Engineer: The target is a bacterial BRCT domain-containing protein: MPTHCPECNTRLIKTKKTEAIWRCPNGSCPSRRWRQILHYVSKSALDIESLGEKNVVALINAGLIRDSADIYKIKQEDLLKLERFADISARKLVKAVADKQAPPLHRFIYGLGIRHVGEQTAVDLADKFKNLASLGRATYSELIEVDGIGEVVAEAIVAWFASPANQKLLAKFEAYGVRPKSVISRTGELAGKSFVVTGHLESMGREQAAERVRELGGTFQSSVGKDTDYLVVGGNVGESKLKKARTLGTKQISEADLLKLLNR

The starting binder is a nanobody, numbered sequentially along its chain: EVQLVESGGGLVQPGGSLRLSCAASGFTFDFSTMSWVRQAPGKGLEWVATIYFDESRKDYVDSVKGRFTISRDNAKKSLYLQMNSLRAEDTAVYYCAKTFWGSREIESRGQGTLVTVSS

Modelled complex:
């Protein structure tokens, strides 16, 4: 087993005593930067279609990007100097990046790659703090009060925002015009109502439905709980959510019923 | 702890000029978005100008464009506002403010410096 990272020669560590895996702790390690940029552009995060692994590696090797914020500075003329790009592909990449300058807050938080912050935790943080500025000011005590956030996650968040390297990253995002959308205070016709979807919706994607519900003041959940008001039943449903809804007495509605609620 | 100390206000005639300064401490000034905001008598706070961590981007409210220039000196941890062609409606207490992520929401501000534009 190597004792030092083969990329940057920093001594490897275990993040937990029980982990079998040694990892590089160097925040400036090229291998970590590559993985952080790929995470940021991934489908679950910013979903920047033109920035797959091959293109990200090419951009890093050309010195055009060193972190996730740098993707927003890429110009068409810079790309055309690279063998991989022609006029059409260069324009497509620049447009794909530009289309993601105002991402949903939860996707941006997830895209930051904060250790122990997964997709659902990012949603919960966005809902609690409403905007990036408020999250950046959050104290450990405020973070631990969020459902599903324990001591390890709260420490990771506080440490992430306290790091000078991450503070610089955020300053770059801001200067380059990245404006994550604030979460609107919950007022509207669906205020206090919670929804779960099972199966396939014909009219919209699952995330689009979640966004529509949230815009009207409602909550979208991944699983049926005691506080779930509606289970939306789409096509090709599995039995587990239906069974849990029956056990808990959760009201089941059709996609047509959902659309009526969303269009009122 | 964030501290922001404004200076350079005073009484000036219409058409005159003033240069406001703000000394900053207690935070990473070099990576912070800085703004000037003002409060005219009997009015709420109005955003005036913002400068990002580097000097390549600056934003102004329409009423001061072409007359005011925001600048910063990261080595001195200082923020500046050069105000030219002053008008009576520019009379206000001016505050140096630390703002975050393009938001015009104020994280911290100083005590302010009074600018009075009067004949």
């Amino acid at each position: 087993m190597p004792t030092h990272c083969p990329e940057c020669n920093t001594r490897l560590i275990k993040t937990k005593k029980t982990e079998a895996i040694w990892r590089c702790p160097n925040g400036s390690c090229p291998s970590r930067r590559w993985r952080q940029i790929l995470h940021y552009v991934s489908k679950s995060a910013l979903d920047i279609e033109s920035l797959g692994e091959k293109n990200v590696v090419a951009l890093i090797n050309a010195g055009l990007i060193r972190d996730s914020a740098d993707i927003y500075k890429i110009k068409q003329e810079d790309l055309l100097k690279l063998e991989r790009f022609a006029d059409i592909s260069a324009r497509k990449l620049v447009k794909a990046v530009a289309d993601k300058q105002a991402p949903p807050l939860h996707r941006f938080i997830y895209g930051l790659g904060i250790r122990h912050v997964g997709e659902q935790t990012a949603v919960d943080l966005a809902d609690k703090f409403k905007n990036l500025a408020s999250l950046g000011r959050a104290t450990y005590s405020e973070l631990i009060e969020v459902d599903g956030i324990g001591e390890v996650v709260a420490e990771a968040i506080v440490a992430w925002f306290a790091s000078p390297a991450n503070q610089k990253l955020l300053a770059k995002f801001e200067a380059y015009g990245v404006r994550p959308k604030s979460v609107i205070s919950r007022t509207g016709e669906l205020a206090g109502k919670s929804f779960v979807v099972t199966g396939h919706l014909e009219s919209m994607g699952r995330e689009q439905a979640a966004e529509r519900v949230r815009e009207l003041g409602g909550t979208f959940q991944s699983s049926v709980g005691k506080d779930t008001d509606y289970l939306v039943v789409g096509g090709n449903v599995g039995e587990s959510k239906l069974k849990k809804a029956r056990t808990l007495g959760t009201k089941q509605i059709s996609e047509a019923d959902l659309l009526k609620l969303l269009n009122r | 702890e964030v501290q922001l100390v404004e200076s350079g206000g005073g009484l000036v005639q219409p058409g005159g000029s003033l240069r406001l300064s703000c000394a900053a401490s207690g935070f990473t000034f070099d990576f912070s978005t800085m703004s000037w905001v003002r409060q005219a008598p009997g009015k709420g706070l109005e955003w005036v100008a913002t400068i990002y961590f580097d000097e390549s981007r600056k934003d102004y409210v329409d009423s001061v464009k072409g007359r005011f220039t925001i600048s910063r000196d990261n080595a001195k941890k200082s923020l500046y506002l050069q105000m030219n062609s002053l008008r009576a409606e520019d009379t206000a207490v001016y505050y140096c403010a630390k703002t975050f992520w393009g938001s015009r929401e104020i994280e911290s501000r100083g005590q302010g410096t009074l600018v009075t534009v009067s004949s």

All structures and binding effects discussed here are computed predictions rather than measurements.

The binder's Tyr52 rests against target Glu174 and Ala175 and hydrogen-bonds to Arg179. If you change tyrosine 52 to arginine, what do you anticipate for binding?

Analyst: A predicted decline. The candidate has no reliable bound pose, so its contacts are unknown. A positive charge may be unwelcome beside target Arg179, which already has the binder's Arg57 nearby.

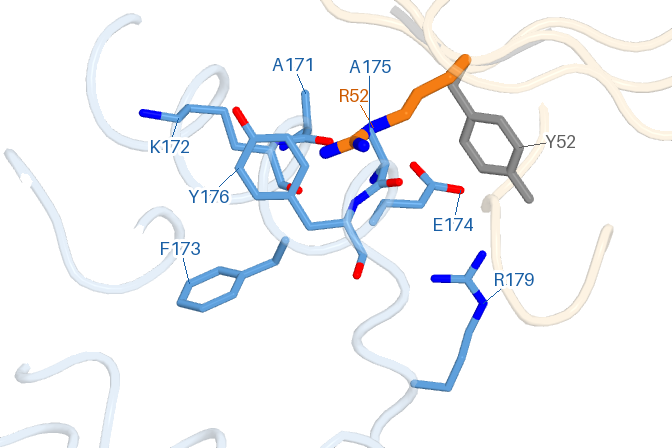
Tyrosine 52 to arginine, with the old side chain gray, the new one orange and target residues blue, including Glu174, Ala175 and Arg179. These views use one predicted model apiece and draw its polar contacts as dashes; the text goes by what most predictions agree on, which may be fewer bonds.

Engineer: In the binder's CDR3 loop, Trp101 lies against target Leu132, Leu170 and Glu174. Can tryptophan 101 to glycine be regarded as beneficial?

Analyst: No, it is predicted to be detrimental, and the binder cannot be placed with confidence. Removing the side chain probably leaves the two leucines uncovered and loosens the loop.

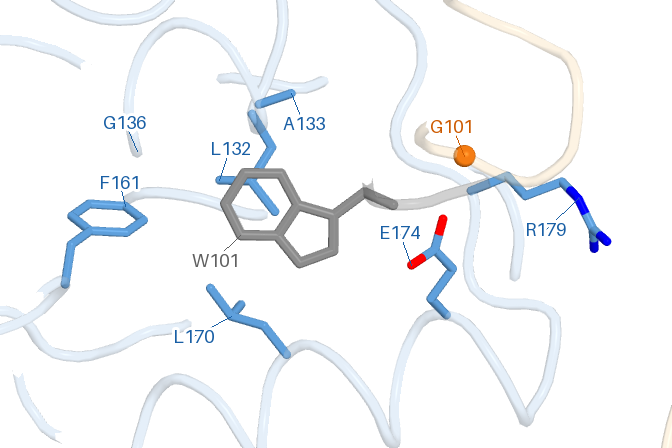
Tryptophan 101 to glycine, with target Leu132, Leu170 and Glu174.

Engineer: Phe53, in CDR2, contacts Ala171, Lys172 and Ala175 on a target helix. Might phenylalanine 53 to tryptophan make binding poorer?

Analyst: Yes, poorer binding is expected. No trustworthy pose emerges, but the double ring may be too bulky to lie against this stretch of helix.

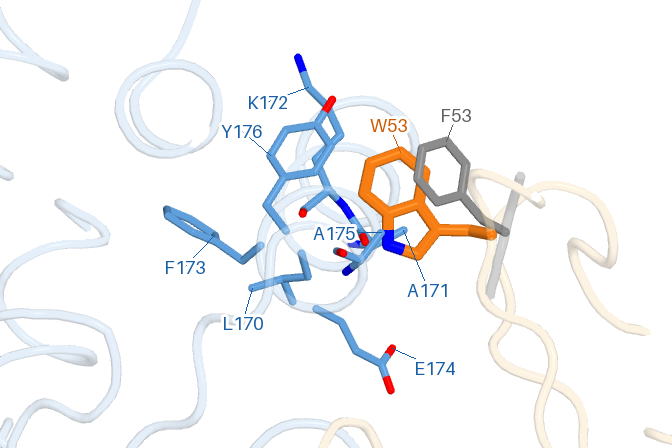
Phenylalanine 53 to tryptophan, with target Ala171, Lys172 and Ala175.

Engineer: Thr33, in CDR1, touches and hydrogen-bonds to target Glu174, while the binder's Trp101 covers that glutamate and the two leucines. True or false: with threonine 33 to tyrosine and tryptophan 101 to valine, binding falls below that of the current lead.

Analyst: True, it is predicted to bind less well, and its placement is uncertain. Tyrosine could crowd target Glu174 and valine could cover too little surface, but this candidate cannot separate the two.

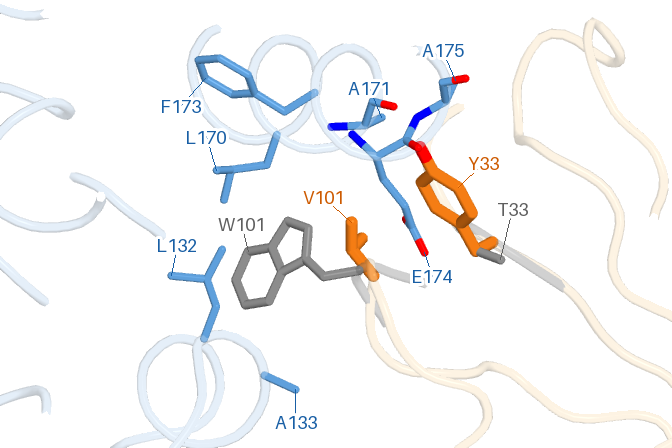
Threonine 33 to tyrosine and tryptophan 101 to valine, with target Leu132, Leu170 and Glu174.

Engineer: The binder's Phe31 leans on target Gln167 and Lys168, and its Gly102 makes a backbone hydrogen bond to target Glu174. What do you anticipate from phenylalanine 31 to tyrosine with glycine 102 to alanine?

Analyst: A decline in predicted binding, with no dependable pose. CDR3 may need glycine's small size or backbone freedom, though either replacement could be responsible.

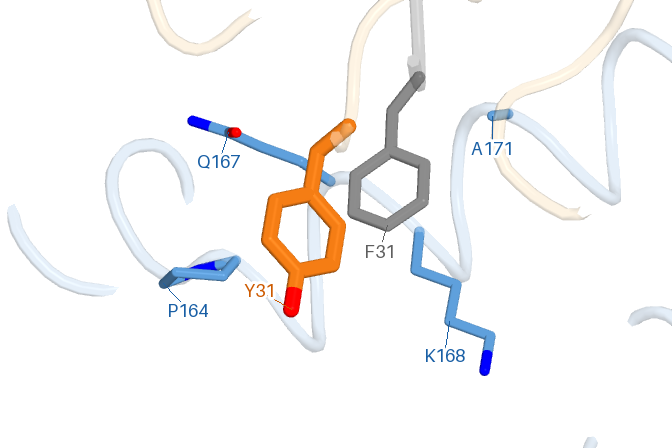
Phenylalanine 31 to tyrosine, with target Pro164, Gln167 and Lys168.

Engineer: Back to the binder's Trp101, over target Leu132, Leu170 and Glu174. Is tryptophan 101 to valine beneficial on its own?

Analyst: No, it is computed to be detrimental even with Thr33 intact, and the binding geometry is unresolved. Valine is hydrophobic but probably too short to fill the space a ring occupies.

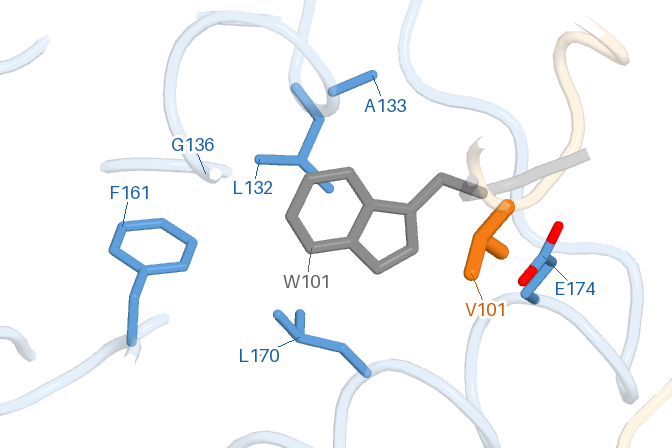
Tryptophan 101 to valine, with target Leu132, Leu170 and Glu174.

Engineer: Among that tryptophan's target contacts, Glu174 is acidic. Might tryptophan 101 to lysine be expected to bind more poorly?

Analyst: Yes, poorer binding is expected, without a credible pose to inspect. Lysine could in principle pair with the glutamate, but a flexible, charged chain is likely a poor cover for the leucines.

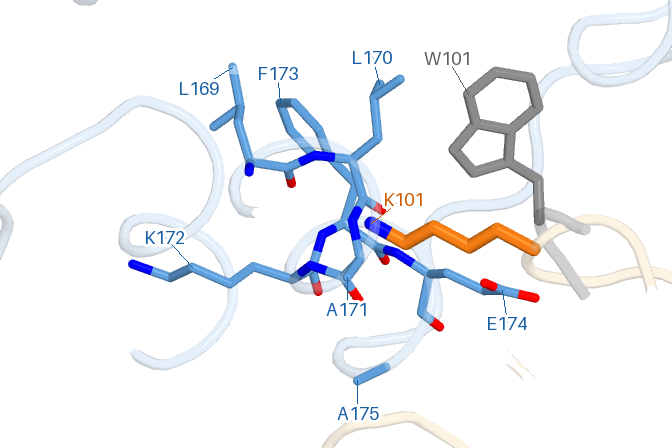
Tryptophan 101 to lysine, with target Leu170, Phe173 and Glu174.

Engineer: The binder's Phe100 touches target Ala133, next to Trp101 on the leucine patch. True or false: phenylalanine 100 to leucine with tryptophan 101 to tyrosine binds less well than the current lead.

Analyst: True, according to the prediction, so the starting design remains the lead. No convincing complex emerges. Shrinking two adjacent aromatic residues may undermine the loop's packing, but neither can be blamed individually.

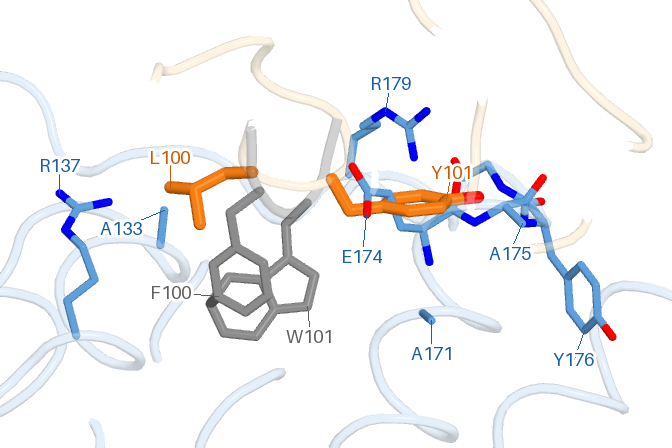
Phenylalanine 100 to leucine and tryptophan 101 to tyrosine, with target Ala133, Arg137 and Glu174.

Engineer: Return to the binder's Tyr52, which meets target Glu174, Ala175 and Arg179. What would you anticipate from tyrosine 52 to valine?

Analyst: Essentially no change in predicted binding, and the replacement is not kept. Val52 touches only target Ala175, while the binder's Glu105 gains a salt bridge to target Arg137. Either the tyrosine's extra contacts matter little, or the new bridge offsets their loss.

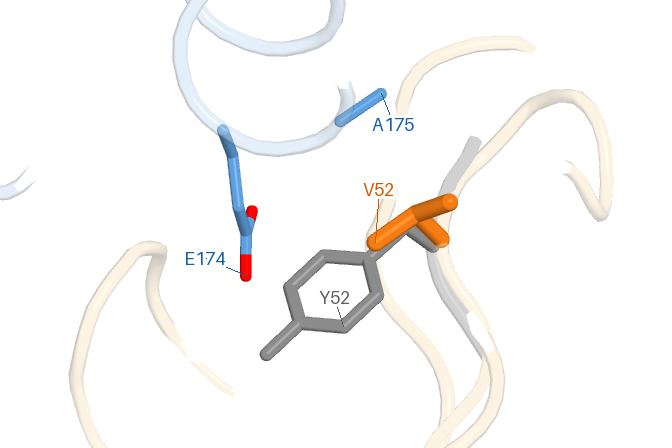
Tyrosine 52 to valine, with target Glu174 and Ala175.

Engineer: The binder's Phe31 sits on target Gln167 and Lys168, and its Phe53 on target Ala171, Lys172 and Ala175. Can phenylalanine 31 to tyrosine with phenylalanine 53 to tyrosine be regarded as beneficial?

Analyst: Yes, the pair is predicted to be beneficial, and this candidate becomes the current lead. Both tyrosines keep the same partners, so the contacts do not explain the gain. Their hydroxyls may suit the polar surroundings of the lysines while the rings preserve the fit, but the credit belongs to the pair.

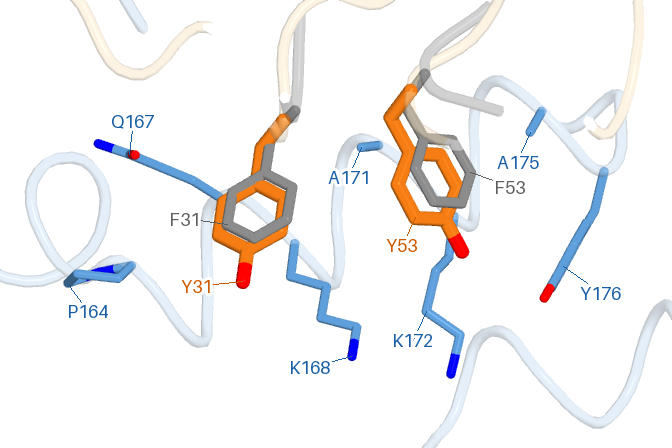
Phenylalanine 31 to tyrosine and phenylalanine 53 to tyrosine, with target Gln167, Lys168, Ala171, Lys172 and Ala175.

Engineer: In this lead, Trp101 contacts target Phe108, Leu132, Leu170, Phe173, Glu174 and Pro180. Might tryptophan 101 to tyrosine weaken binding?

Analyst: No, it is expected to bind better, and it is carried forward. Tyr101 gives up target Phe108 and Leu170 but keeps the others. Its backbone hydrogen-bonds to target Glu174, and its hydroxyl to the backbone of target Val178. It seems to combine aromatic packing with a polar anchor. The earlier decline with this replacement may therefore reflect Leu100, or the different residues at binder positions 31 and 53.

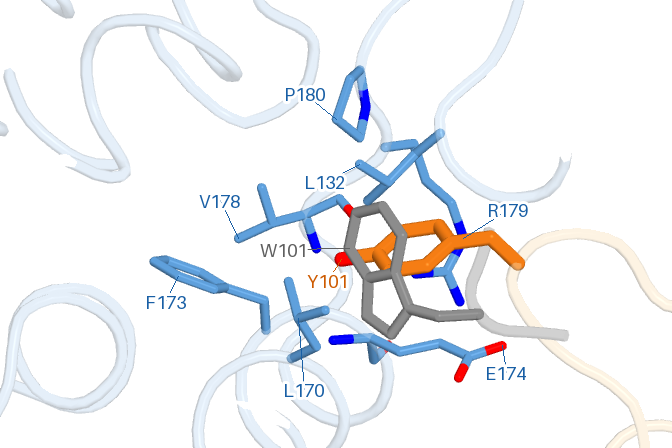
Tryptophan 101 to tyrosine, with target Leu132, Phe173, Glu174, Val178 and Pro180.

Engineer: The binder's Tyr101 now has that packing and those bonds to target Glu174 and Val178. True or false: with tyrosine 101 to alanine, the binder no longer matches the current lead.

Analyst: True, predicted binding is far worse, and no pose is reliable. A methyl group presumably can neither span the hydrophobic patch nor replace the hydroxyl's hydrogen bond.

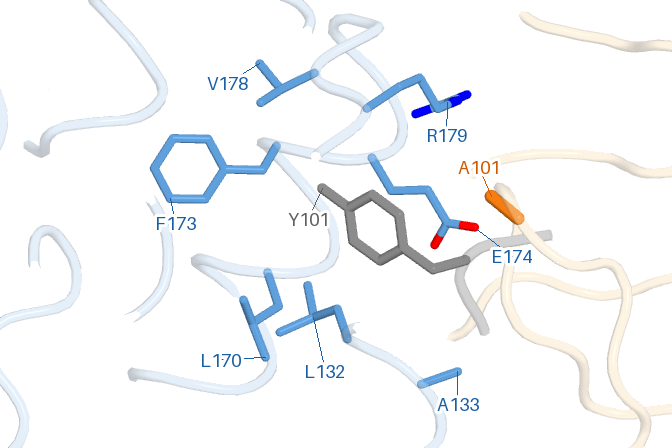
Tyrosine 101 to alanine, with target Leu132, Phe173, Glu174 and Val178.

Engineer: In the current lead, Tyr31 rests on target Lys168. What outcome do you anticipate for tyrosine 31 to tryptophan?

Analyst: A large predicted decline. The binder's position becomes uncertain, so the cause is an inference: as at position 53, the helix surface may accommodate a single ring more easily than a fused pair.

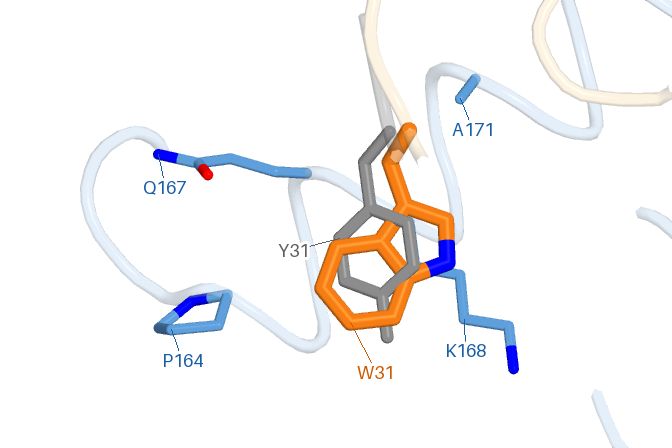
Tyrosine 31 to tryptophan, with target Pro164, Gln167 and Lys168.

Engineer: In CDR3, Glu105 forms a salt bridge with target Arg137, and Ile106 has no consistent target contact. Is glutamate 105 to aspartate with isoleucine 106 to valine beneficial?

Analyst: Yes, modelled binding improves, and both enter the current lead. Asp105 only grazes target Arg137. Elsewhere, the binder's Tyr101 gains packing against target Val178, and its Tyr52 loses the hydrogen bond to target Arg179. These contacts do not readily explain the gain, though the two shorter side chains might let CDR3 settle differently.

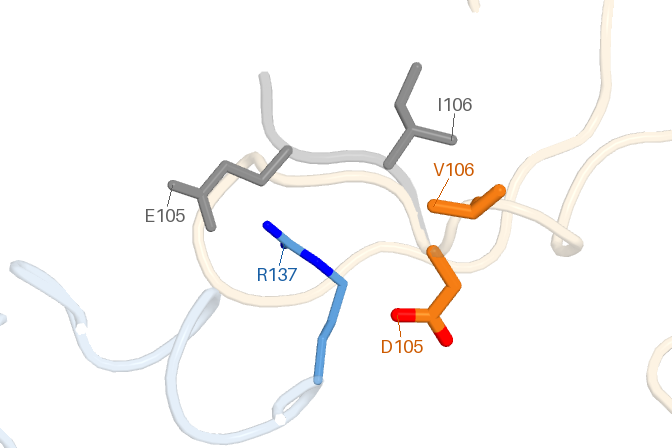
Glutamate 105 to aspartate and isoleucine 106 to valine, with target Arg137.

Engineer: Glu55, in CDR2, makes no lasting contact with the target. Might glutamate 55 to glycine bind more poorly?

Analyst: No, better binding is predicted, making this the current lead. Gly55 has no stable target contact either, so direct interactions offer no explanation. Glycine may ease the turn of the loop that carries Tyr53.

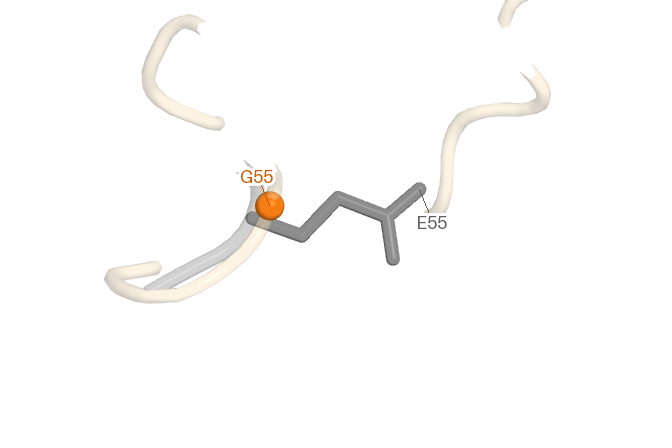
Glutamate 55 to glycine, with no target residue close enough to be drawn.

Engineer: Glu107, in CDR3, also lacks a regular partner on the target. True or false: glutamate 107 to aspartate binds less well than the current lead.

Analyst: False, it is predicted to bind about as well, and the lead keeps Glu107. Aspartate retains the charge and likewise finds no steady partner, which probably explains the similarity.

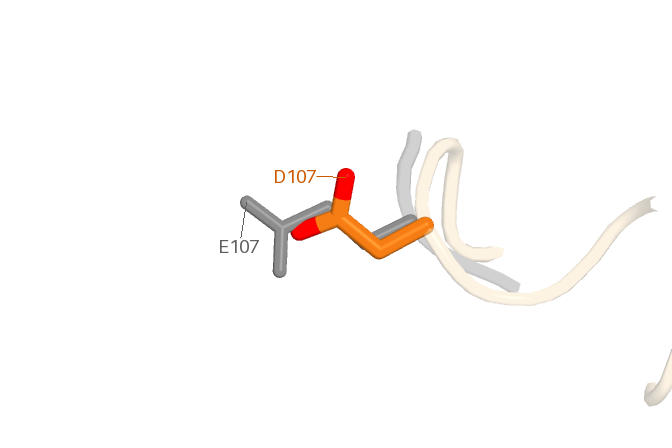
Glutamate 107 to aspartate, with no target residue near enough to appear.

Engineer: The lead's Gly102 only brushes target Glu174. What would you anticipate from glycine 102 to leucine?

Analyst: A large decline in predicted binding, so glycine stays. Leu102 lies against target Glu174 and Arg179 and makes a backbone hydrogen bond to Glu174, but its neighbours' contacts change. The binder's Tyr101 gains target Leu170 and Phe173 while losing its packing against Val178 and its bond to the Glu174 backbone. The binder's Phe100 also loses target Leu132. A side chain here probably distorts the loop, which would fit the earlier decline in the candidate carrying Ala102.

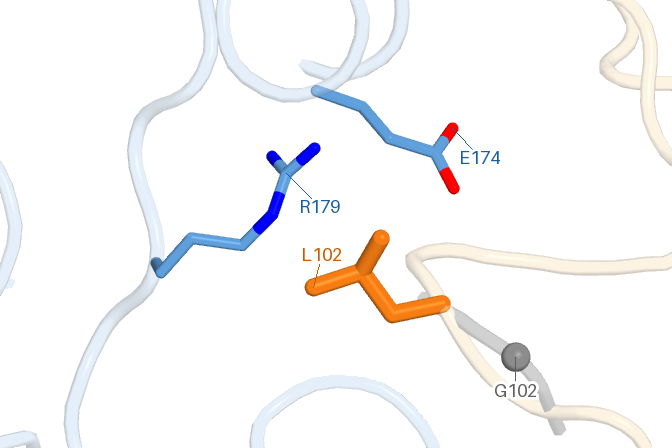
Glycine 102 to leucine, with target Glu174 and Arg179.

Engineer: Which design is best overall?

Analyst: The lead that acquired Gly55, which is predicted to bind far better than the start and has a confidently modelled interface. It also carries Tyr31, Tyr53, Tyr101, Asp105 and Val106.

Its sequence is: EVQLVESGGGLVQPGGSLRLSCAASGFTFDYSTMSWVRQAPGKGLEWVATIYYDGSRKDYVDSVKGRFTISRDNAKKSLYLQMNSLRAEDTAVYYCAKTFYGSRDVESRGQGTLVTVSS

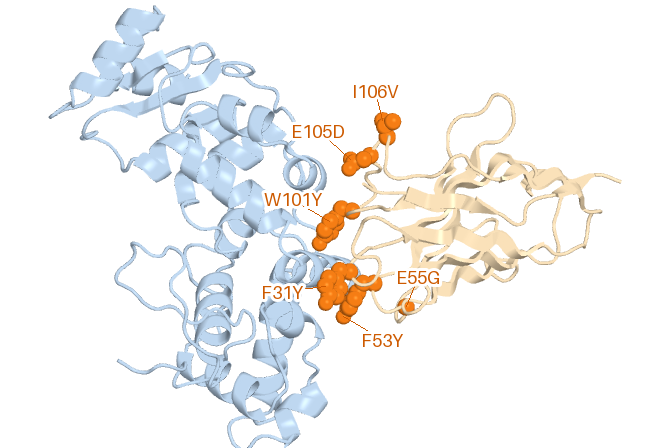
The whole final complex, with the target pale blue, the binder pale orange and side chains that differ from the start as orange spheres.

Engineer: What does this target want from a binder?

Analyst: The predictions favor single aromatic rings along the target's helical surface. The binder's Tyr31 covers target Pro164, Gln167 and Lys168, while its Tyr53 covers target Ala171, Lys172 and Ala175 and hydrogen-bonds to Tyr176. The binder's small, polar Thr33 hydrogen-bonds to target Glu174.

In CDR3, they favor Phe100 against target Leu132, Ala133 and Leu170, followed by tyrosine at 101 and glycine at 102. Tyr101 reaches from target Leu132 to the loop at Val178, Arg179 and Pro180, with hydrogen bonds to Glu174 and the Val178 backbone. Away from the main contacts, they favor binder Gly55 and the pairing of Asp105 with Val106, for reasons that remain unclear. Valine at 52 and aspartate at 107 appear tolerated.

The predictions disfavor tryptophan at binder positions 31 and 53, arginine at 52, small residues or lysine at 101, and a bulky side chain such as leucine at 102, even when it adds contacts of its own.